# Reshaping a minibinder against a Ruminococcus DUF3783 protein

The binder covers a surface of the Ruminococcus DUF3783 domain-containing protein where a short strand and neighboring helices present a mixture of nonpolar and charged side chains.

Target sequence: MEKLLCIAVPDAKSVEAIAARLRIRTVFISPEQYQTPVGTLAGYTKITPQSDMPNTDTLPQEGILVLCEFKNNRMDRLLQALRQNGMQSVYKAILTPSNAGWSIMQLAHALMEERRQMESRHN

Starting binder, 69 residues: SEDFLEKGAAIIFAELLPPEDYGYSYEESAEIYRLAKKVAKKKGDEKLAEYFEKKEKEYRKLVEEEEKQ

The predicted pose of the binder on its target:
Amino acid sequence: MEKLLCIAVPDAKSVEAIAARLRIRTVFISPEQYQTPVGTLAGYTKITPQSDMPNTDTLPQEGILVLCEFKNNRMDRLLQALRQNGMQSVYKAILTPSNAGWSIMQLAHALMEERRQMESRHN
Amino acid sequence: SEDFLEKGAAIIFAELLPPEDYGYSYEESAEIYRLAKKVAKKKGDEKLAEYFEKKEKEYRKLVEEEEKQ
């Protein structure tokens, strides 16, 4: 079932409105859950925490959305709706087997570092 | 060098990032998605690889349209 994990998003009302229009279930993640693997937060069992990935102490102010079990055309519709609402810079990650063991703090580190590298290429 | 396109593909695989928001040309975007597709296949994420293939083809069509103008 399609599910959107919402982490520290600054405009929760807009995310909820977009998700409701698209019939996407949202789950808002609280700070007490930030050390739990993202796959576990998505509702999977038997997720092994990944201990070797770097983490960060501070979440990005843009927030993070994790897309769980989306079909391809549904991802495109969400991306377009986020852009139309001025939210294109929110971090967006797809839940995969490769990242399911990452905590929220590890995922945030990876996303911020990868965006930094992308922006550095442009400079 | 070409390794920044590989970094772009790794970023798209980890973050669902529209490349054109960061100033990539349509041709660069198609190549980023082609490489991201290869990464997804290597990791066994076939559904994601299908998504990246679809995106690659969309950007290649945009390249063709630019070349006709």

Initially, a binder loop lies against the target's Ile94 and the helix bearing Glu114 and Met118, while binder helix 3 meets the target around Asp76. All structures and binding effects here are computed, not measured. Each step alters the baseline, meaning the best design so far.

## Step 1: F4W/A9R/I12A

Per the model, F4W/A9R/I12A probably boosts affinity for the target. In binder helix 1, Trp4 rests against target Arg121 as phenylalanine did, offering a broader ring. In the loop, Arg9 finds no lasting partner and Ala12 only grazes target Glu114. Some neighboring packing disappears, so the contacts do not readily explain the gain. All three substitutions enter the baseline.

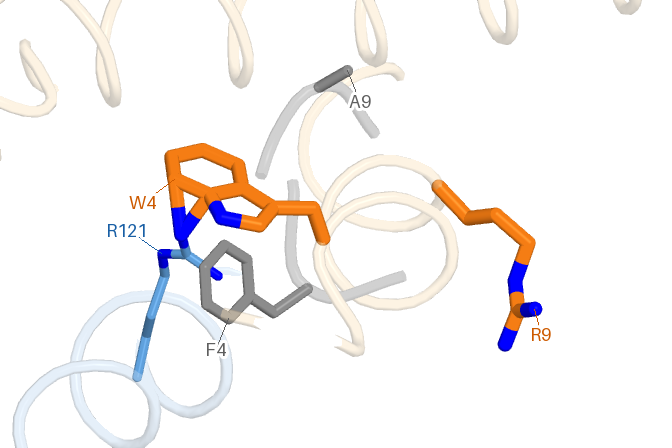
F4W and A9R with target Arg121; old side chains are gray, new ones orange and target residues blue. Only one of the repeated predictions is pictured each time, with dashes for its possible hydrogen bonds; only those that persist from model to model count as bonds in the text.

## Step 2: I11P/A14N/L17F

In the prediction, I11P/A14N/L17F renders the binder stickier toward the target. Where the loop's Ala14 touched target Leu111, Asn14 hydrogen-bonds to Asn99 and Glu114, lies against Trp102 and pairs backbones with Ile94. Binder Phe17 trades target Gln88 for Met118, which binder Pro11 also contacts. Polar anchoring and nonpolar cover may both contribute, and the trio is carried forward.

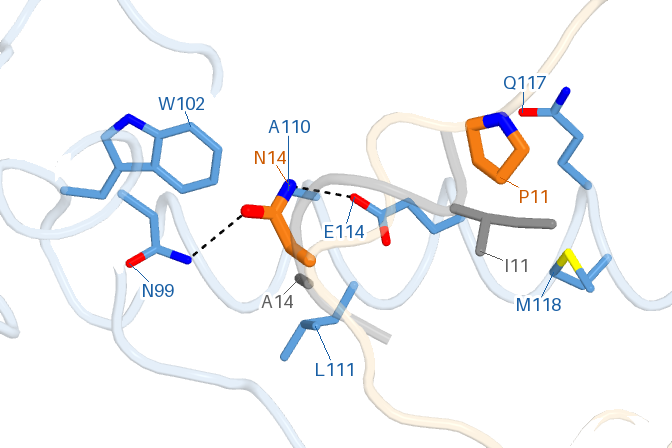
A14N and I11P with target Asn99, Trp102, Glu114 and Met118.

## Step 3: N14H/I32K

Relative to the baseline, N14H/I32K makes the predicted interaction weaker. Binder His14 keeps the hydrogen bond to target Asn99 but loses those to Ile94 and Glu114, and the binder shifts. The ring may fit less well than the amide, though Lys32 in binder helix 2 also brings a charge against the target's nonpolar Met118. Neither is kept.

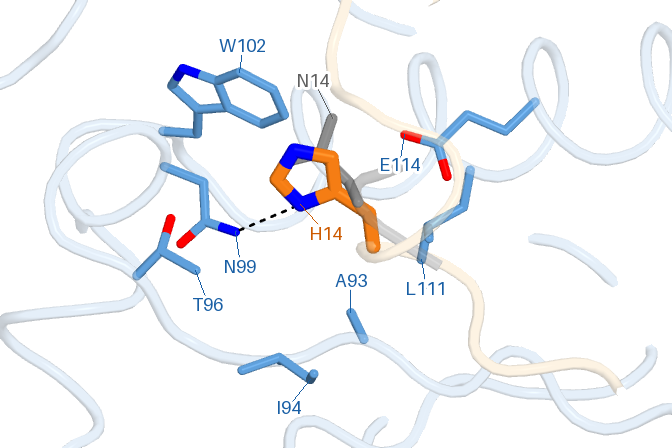
N14H with target Ile94, Asn99, Trp102 and Glu114.

## Step 4: E2M/R9V/K54E

According to the model, E2M/R9V/K54E probably leaves affinity about the same. Binder position 2 stays clear of the target, and position 9 only brushes target Gln117. In helix 3, Glu54 gains a hydrogen bond to target Asn72, perhaps worth little because water competes for such groups. The baseline stands.

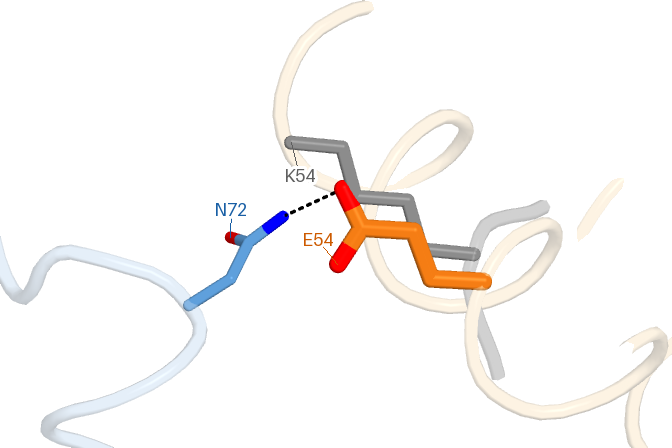
K54E with target Asn72.

## Step 5: Y24E/Y51N

As modelled, Y24E/Y51N renders the binder far less sticky. The loop's Tyr24 had covered target Met118 and bonded to its backbone, while Tyr51 in helix 3 lay on target Asn72 and Met75 and bonded to Asp76. Smaller polar residues plausibly undermine both patches, but the variant cannot be placed reliably, so its contacts are unknown. It is discarded.

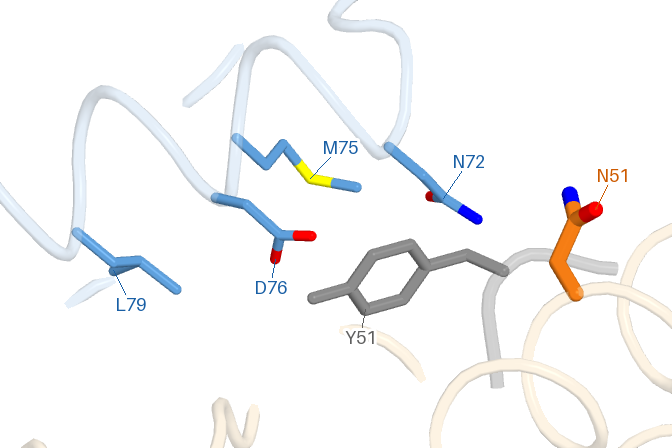
Y51N with target Asn72, Met75, Asp76 and Leu79.

## Step 6: W4F/E15A/Y24F

Against the baseline, W4F/E15A/Y24F weakens the computed interaction. Binder Phe4 and Phe24 still reach target Met118, but Ala15 gives up glutamate's packing with target Leu111 and salt bridge to Arg115. The binder moves, and its Asn14 loses bonds to target Ile94 and Glu114. Alanine may be too short to steady the loop. The variant is dropped.

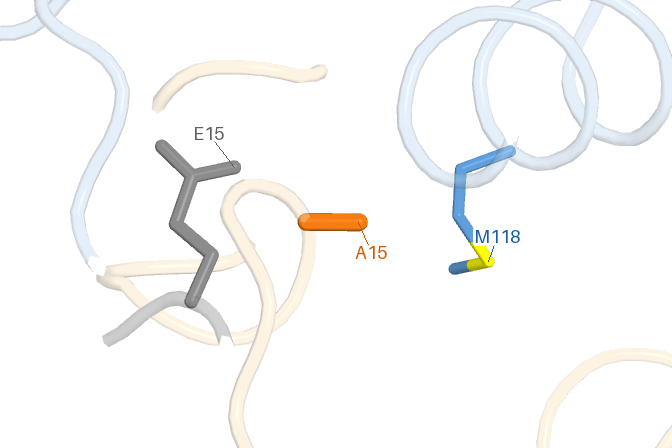
E15A with target Met118, the old binder superimposed on the new pose.

## Step 7: E15Q/Y24F

Per the model, E15Q/Y24F probably boosts affinity greatly. Binder Gln15 forgoes the salt bridge to target Arg115 but hydrogen-bonds to Glu114 and the Leu111 backbone. Unlike glutamate, its neutral amide can donate hydrogen bonds, which may suit this acidic neighbor. Binder Phe24 loses its predecessor's hydrogen bond yet stays on target Met118, now joined by binder Phe13, while Phe17 gains target Glu114 and Arg115. The pair shares the credit and enters the baseline.

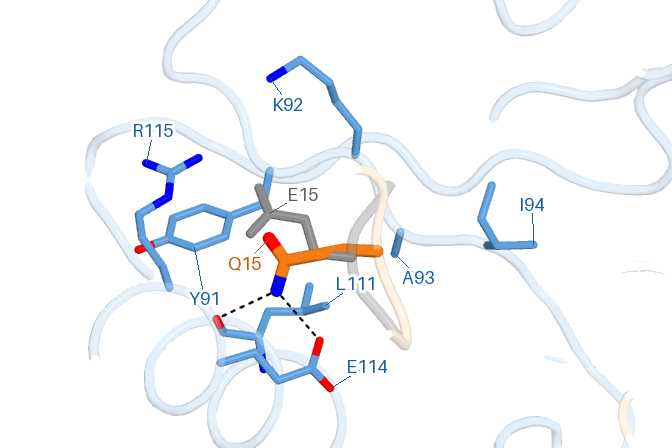
E15Q with target Leu111, Glu114 and Arg115.

## Step 8: A12K/F17Y

In the calculation, A12K/F17Y leaves the binder less sticky. Binder position 12 remains peripheral. Tyr17 gains a hydrogen bond to target Glu114 but leaves Arg115, and binder Gln15 loses its own bond to Glu114. The added hydroxyl may simply compete for an occupied partner. The baseline is unchanged.

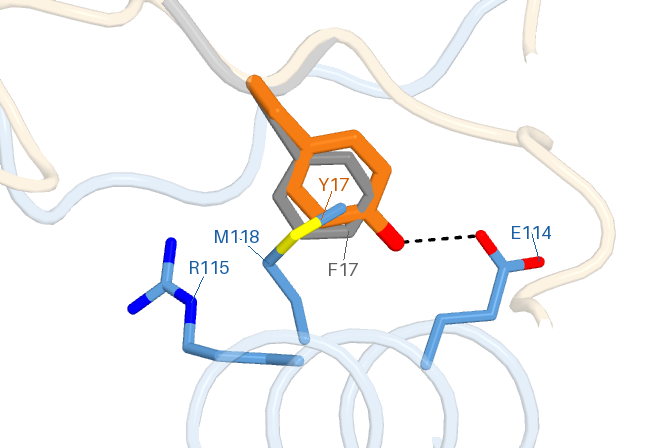
F17Y with target Glu114, Arg115 and Met118.

## Step 9: R9L/I32E

Relative to the baseline, R9L/I32E makes the predicted interaction much weaker. Binder Ile32 lay on target Met118, whereas Glu32 turns to Arg121 and His122. Despite that new salt bridge and hydrogen bond, binder Trp4 and Phe13 also lose Met118. Since position 9 hardly touches the target, disrupted nonpolar packing seems the likelier cause. Both substitutions are dropped.

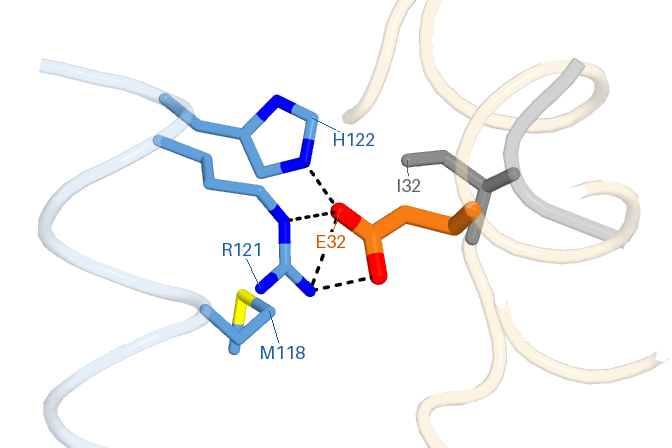
I32E with target Met118, Arg121 and His122.

## Step 10: P11K/N14S/Q15V

The model suggests that P11K/N14S/Q15V sharply lowers affinity. Binder Lys11 leaves proline's place on the target helix for target Met53 and Trp102. Ser14 is shorter than asparagine and Val15 has no polar side chain, which may explain why both merely skim the surface, their predecessors' hydrogen bonds gone. None is retained.

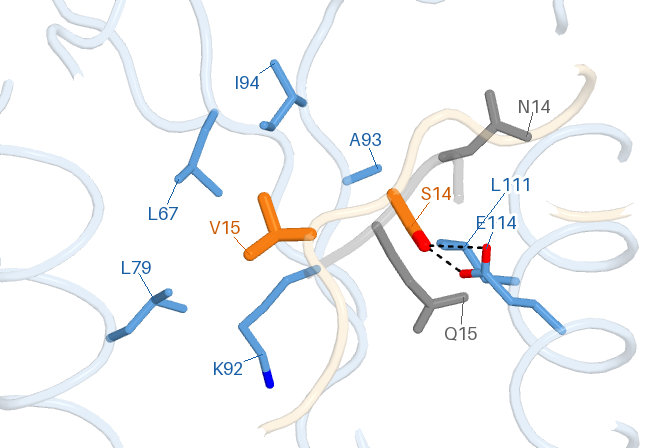
N14S and Q15V with target Lys92, Ala93, Ile94 and Leu111.

## Step 11: A10G/N14L/F17N

As modelled, A10G/N14L/F17N renders the binder far less sticky. Binder Leu14 still meets target Trp102, but its side chain cannot bond to Asn99 or Glu114. Binder Asn17 abandons phenylalanine's helix packing for hydrogen bonds to target Gln88 and Lys92, and Gly10 may loosen the loop. Any of these could contribute, and the baseline stays.

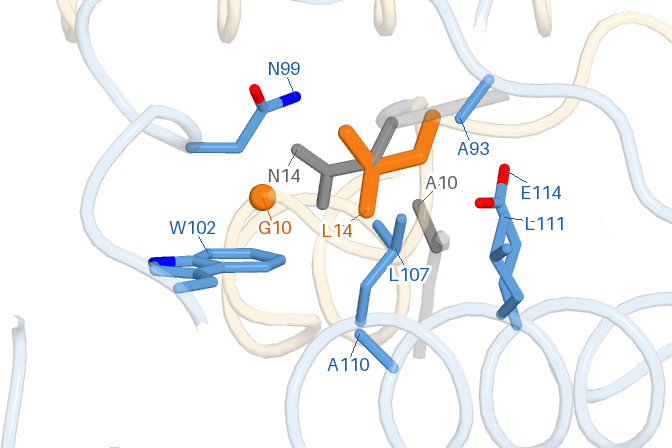
N14L and A10G with target Asn99, Trp102, Leu111 and Glu114.

## Step 12: Q15Y/L16E

Compared with the baseline, Q15Y/L16E makes the computed interaction far weaker. Binder Leu16 had nestled among target Met75, Leu79 and Ile94, a greasy patch probably unsuited to a charge. Glu16 instead pairs with target Arg115 as the binder shifts, and bulky Tyr15 loses glutamine's hydrogen bonds. The pair is set aside.

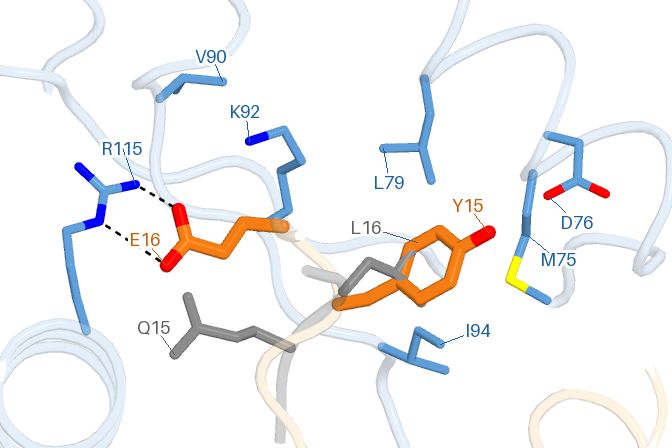
Q15Y and L16E with target Met75, Leu79, Lys92, Ile94 and Arg115.

## Step 13: F17L/K54E

Per the model, F17L/K54E probably lowers affinity greatly. Binder Phe17 spanned target Glu114, Arg115 and Met118, while Leu17 makes only glancing contact. Binder Glu54 again bonds to target Asn72. Because K54E was part of the neutral step 4, albeit on an earlier baseline, suspicion falls on the missing ring. Neither substitution is kept.

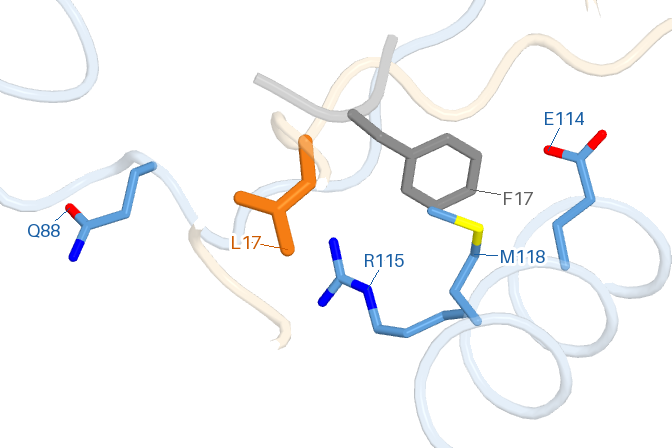
F17L with target Glu114, Arg115 and Met118.

## Step 14: W4F/P11S/N14L

In the prediction, W4F/P11S/N14L leaves the binder much less sticky. Binder Phe4 keeps tryptophan's partners, but Ser11 exchanges proline's packing for a hydrogen bond to target Glu114. Binder Leu14 lies along target Lys92 to Ile94 without asparagine's bonds. The binder repositions, suggesting lost loop anchoring, and the baseline holds.

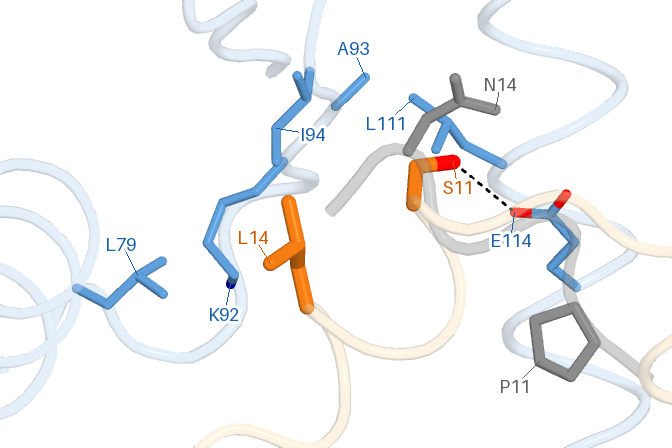
N14L and P11S with target Lys92, Ile94 and Glu114, the old binder superimposed on the new pose.

## Step 15: Q15W/L48D

Relative to the baseline, Q15W/L48D is expected to weaken the interaction greatly. No dependable placement emerges, so only the old contacts offer clues. Tryptophan may crowd binder Gln15's site by target Leu111 and Glu114, while aspartate puts a charge where Leu48, in binder helix 3, met target Ile94. Both are discarded.

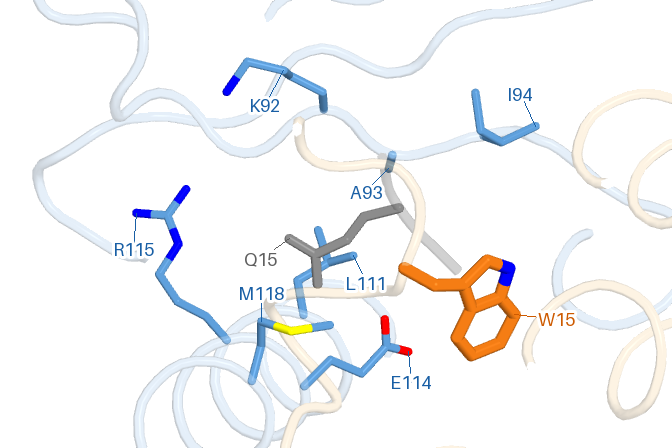
Q15W with target Leu111 and Glu114, the variant superimposed on the earlier design's pose.

## Step 16: F24N/E28A/K43I

The model indicates that F24N/E28A/K43I probably cuts affinity steeply. Binder Asn24 loses the ring's contact with target Met118. In binder helix 2, Ala28 cannot keep glutamate's bonds to target Arg121 and His122, and position 43 moves from target Ser98 to Thr96. The binder shifts, perhaps from a looser hold on the target helix's end. The baseline remains.

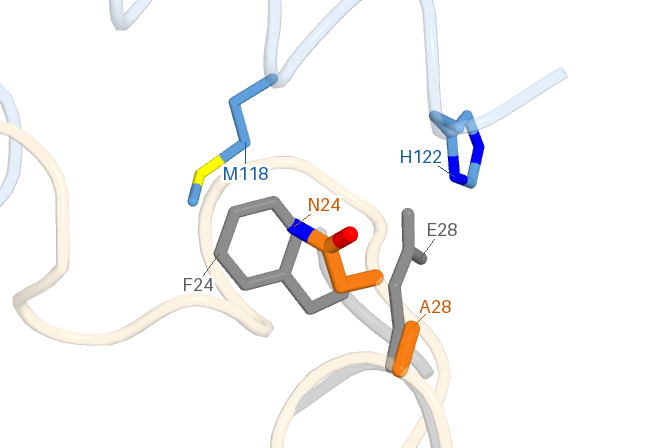
F24N and E28A with target Met118 and His122, the old binder superimposed on the new pose.

## Step 17: R9K/N14L/Q15D

As computed, R9K/N14L/Q15D renders the binder far less sticky. Binder Lys9 stays peripheral, and Leu14 again lacks asparagine's side-chain bonds. Binder Asp15 forms a salt bridge with target Arg115 but cannot replace glutamine's side-chain donation to Glu114. Losing both amides probably outweighs the new pairing, and the variant is dropped.

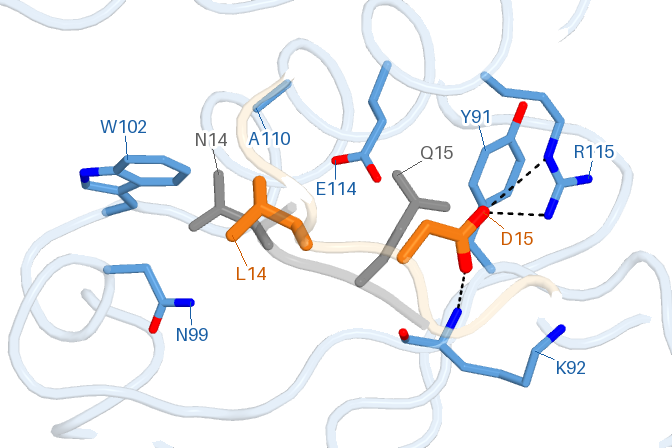
N14L and Q15D with target Asn99, Trp102, Glu114 and Arg115.

## What this target wants from a binder

The best design comes from step 7. It carries F4W/A9R/I11P/I12A/A14N/E15Q/L17F/Y24F and is predicted to bind far better than the start, with a confidently modelled interface.

Final sequence: SEDWLEKGRAPAFNQLFPPEDYGFSYEESAEIYRLAKKVAKKKGDEKLAEYFEKKEKEYRKLVEEEEKQ

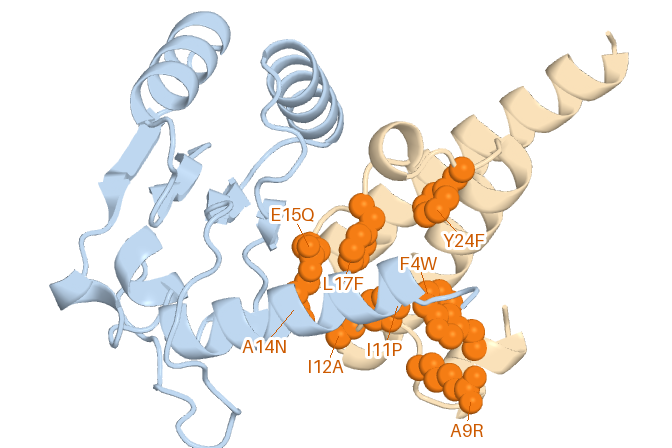
The final complex, with the target pale blue, the binder pale orange and side chains that differ from the start as orange spheres.

Because substitutions came in groups, individual preferences are inferences. The predictions favor neutral amides in the binder loop: Asn14 for target Ile94, Asn99 and Glu114, and Gln15 for target Leu111 and Glu114. They also favor surrounding target Met118 with the binder's nonpolar Trp4, Pro11, Phe13, Phe17, Phe24 and Ile32. Binder Leu16, Leu48 and Tyr51 supply aliphatic and aromatic cover for the target's Met75, Leu79 and Ile94 patch, while acidic Glu28 pairs with target Arg121.

The predictions disfavor replacing either amide, putting charged or small polar residues at the packing positions, and removing or hydroxylating the ring at binder position 17. Here, a new salt bridge or hydrogen bond is not expected to repay the loss of that packing or of the loop's existing bonds.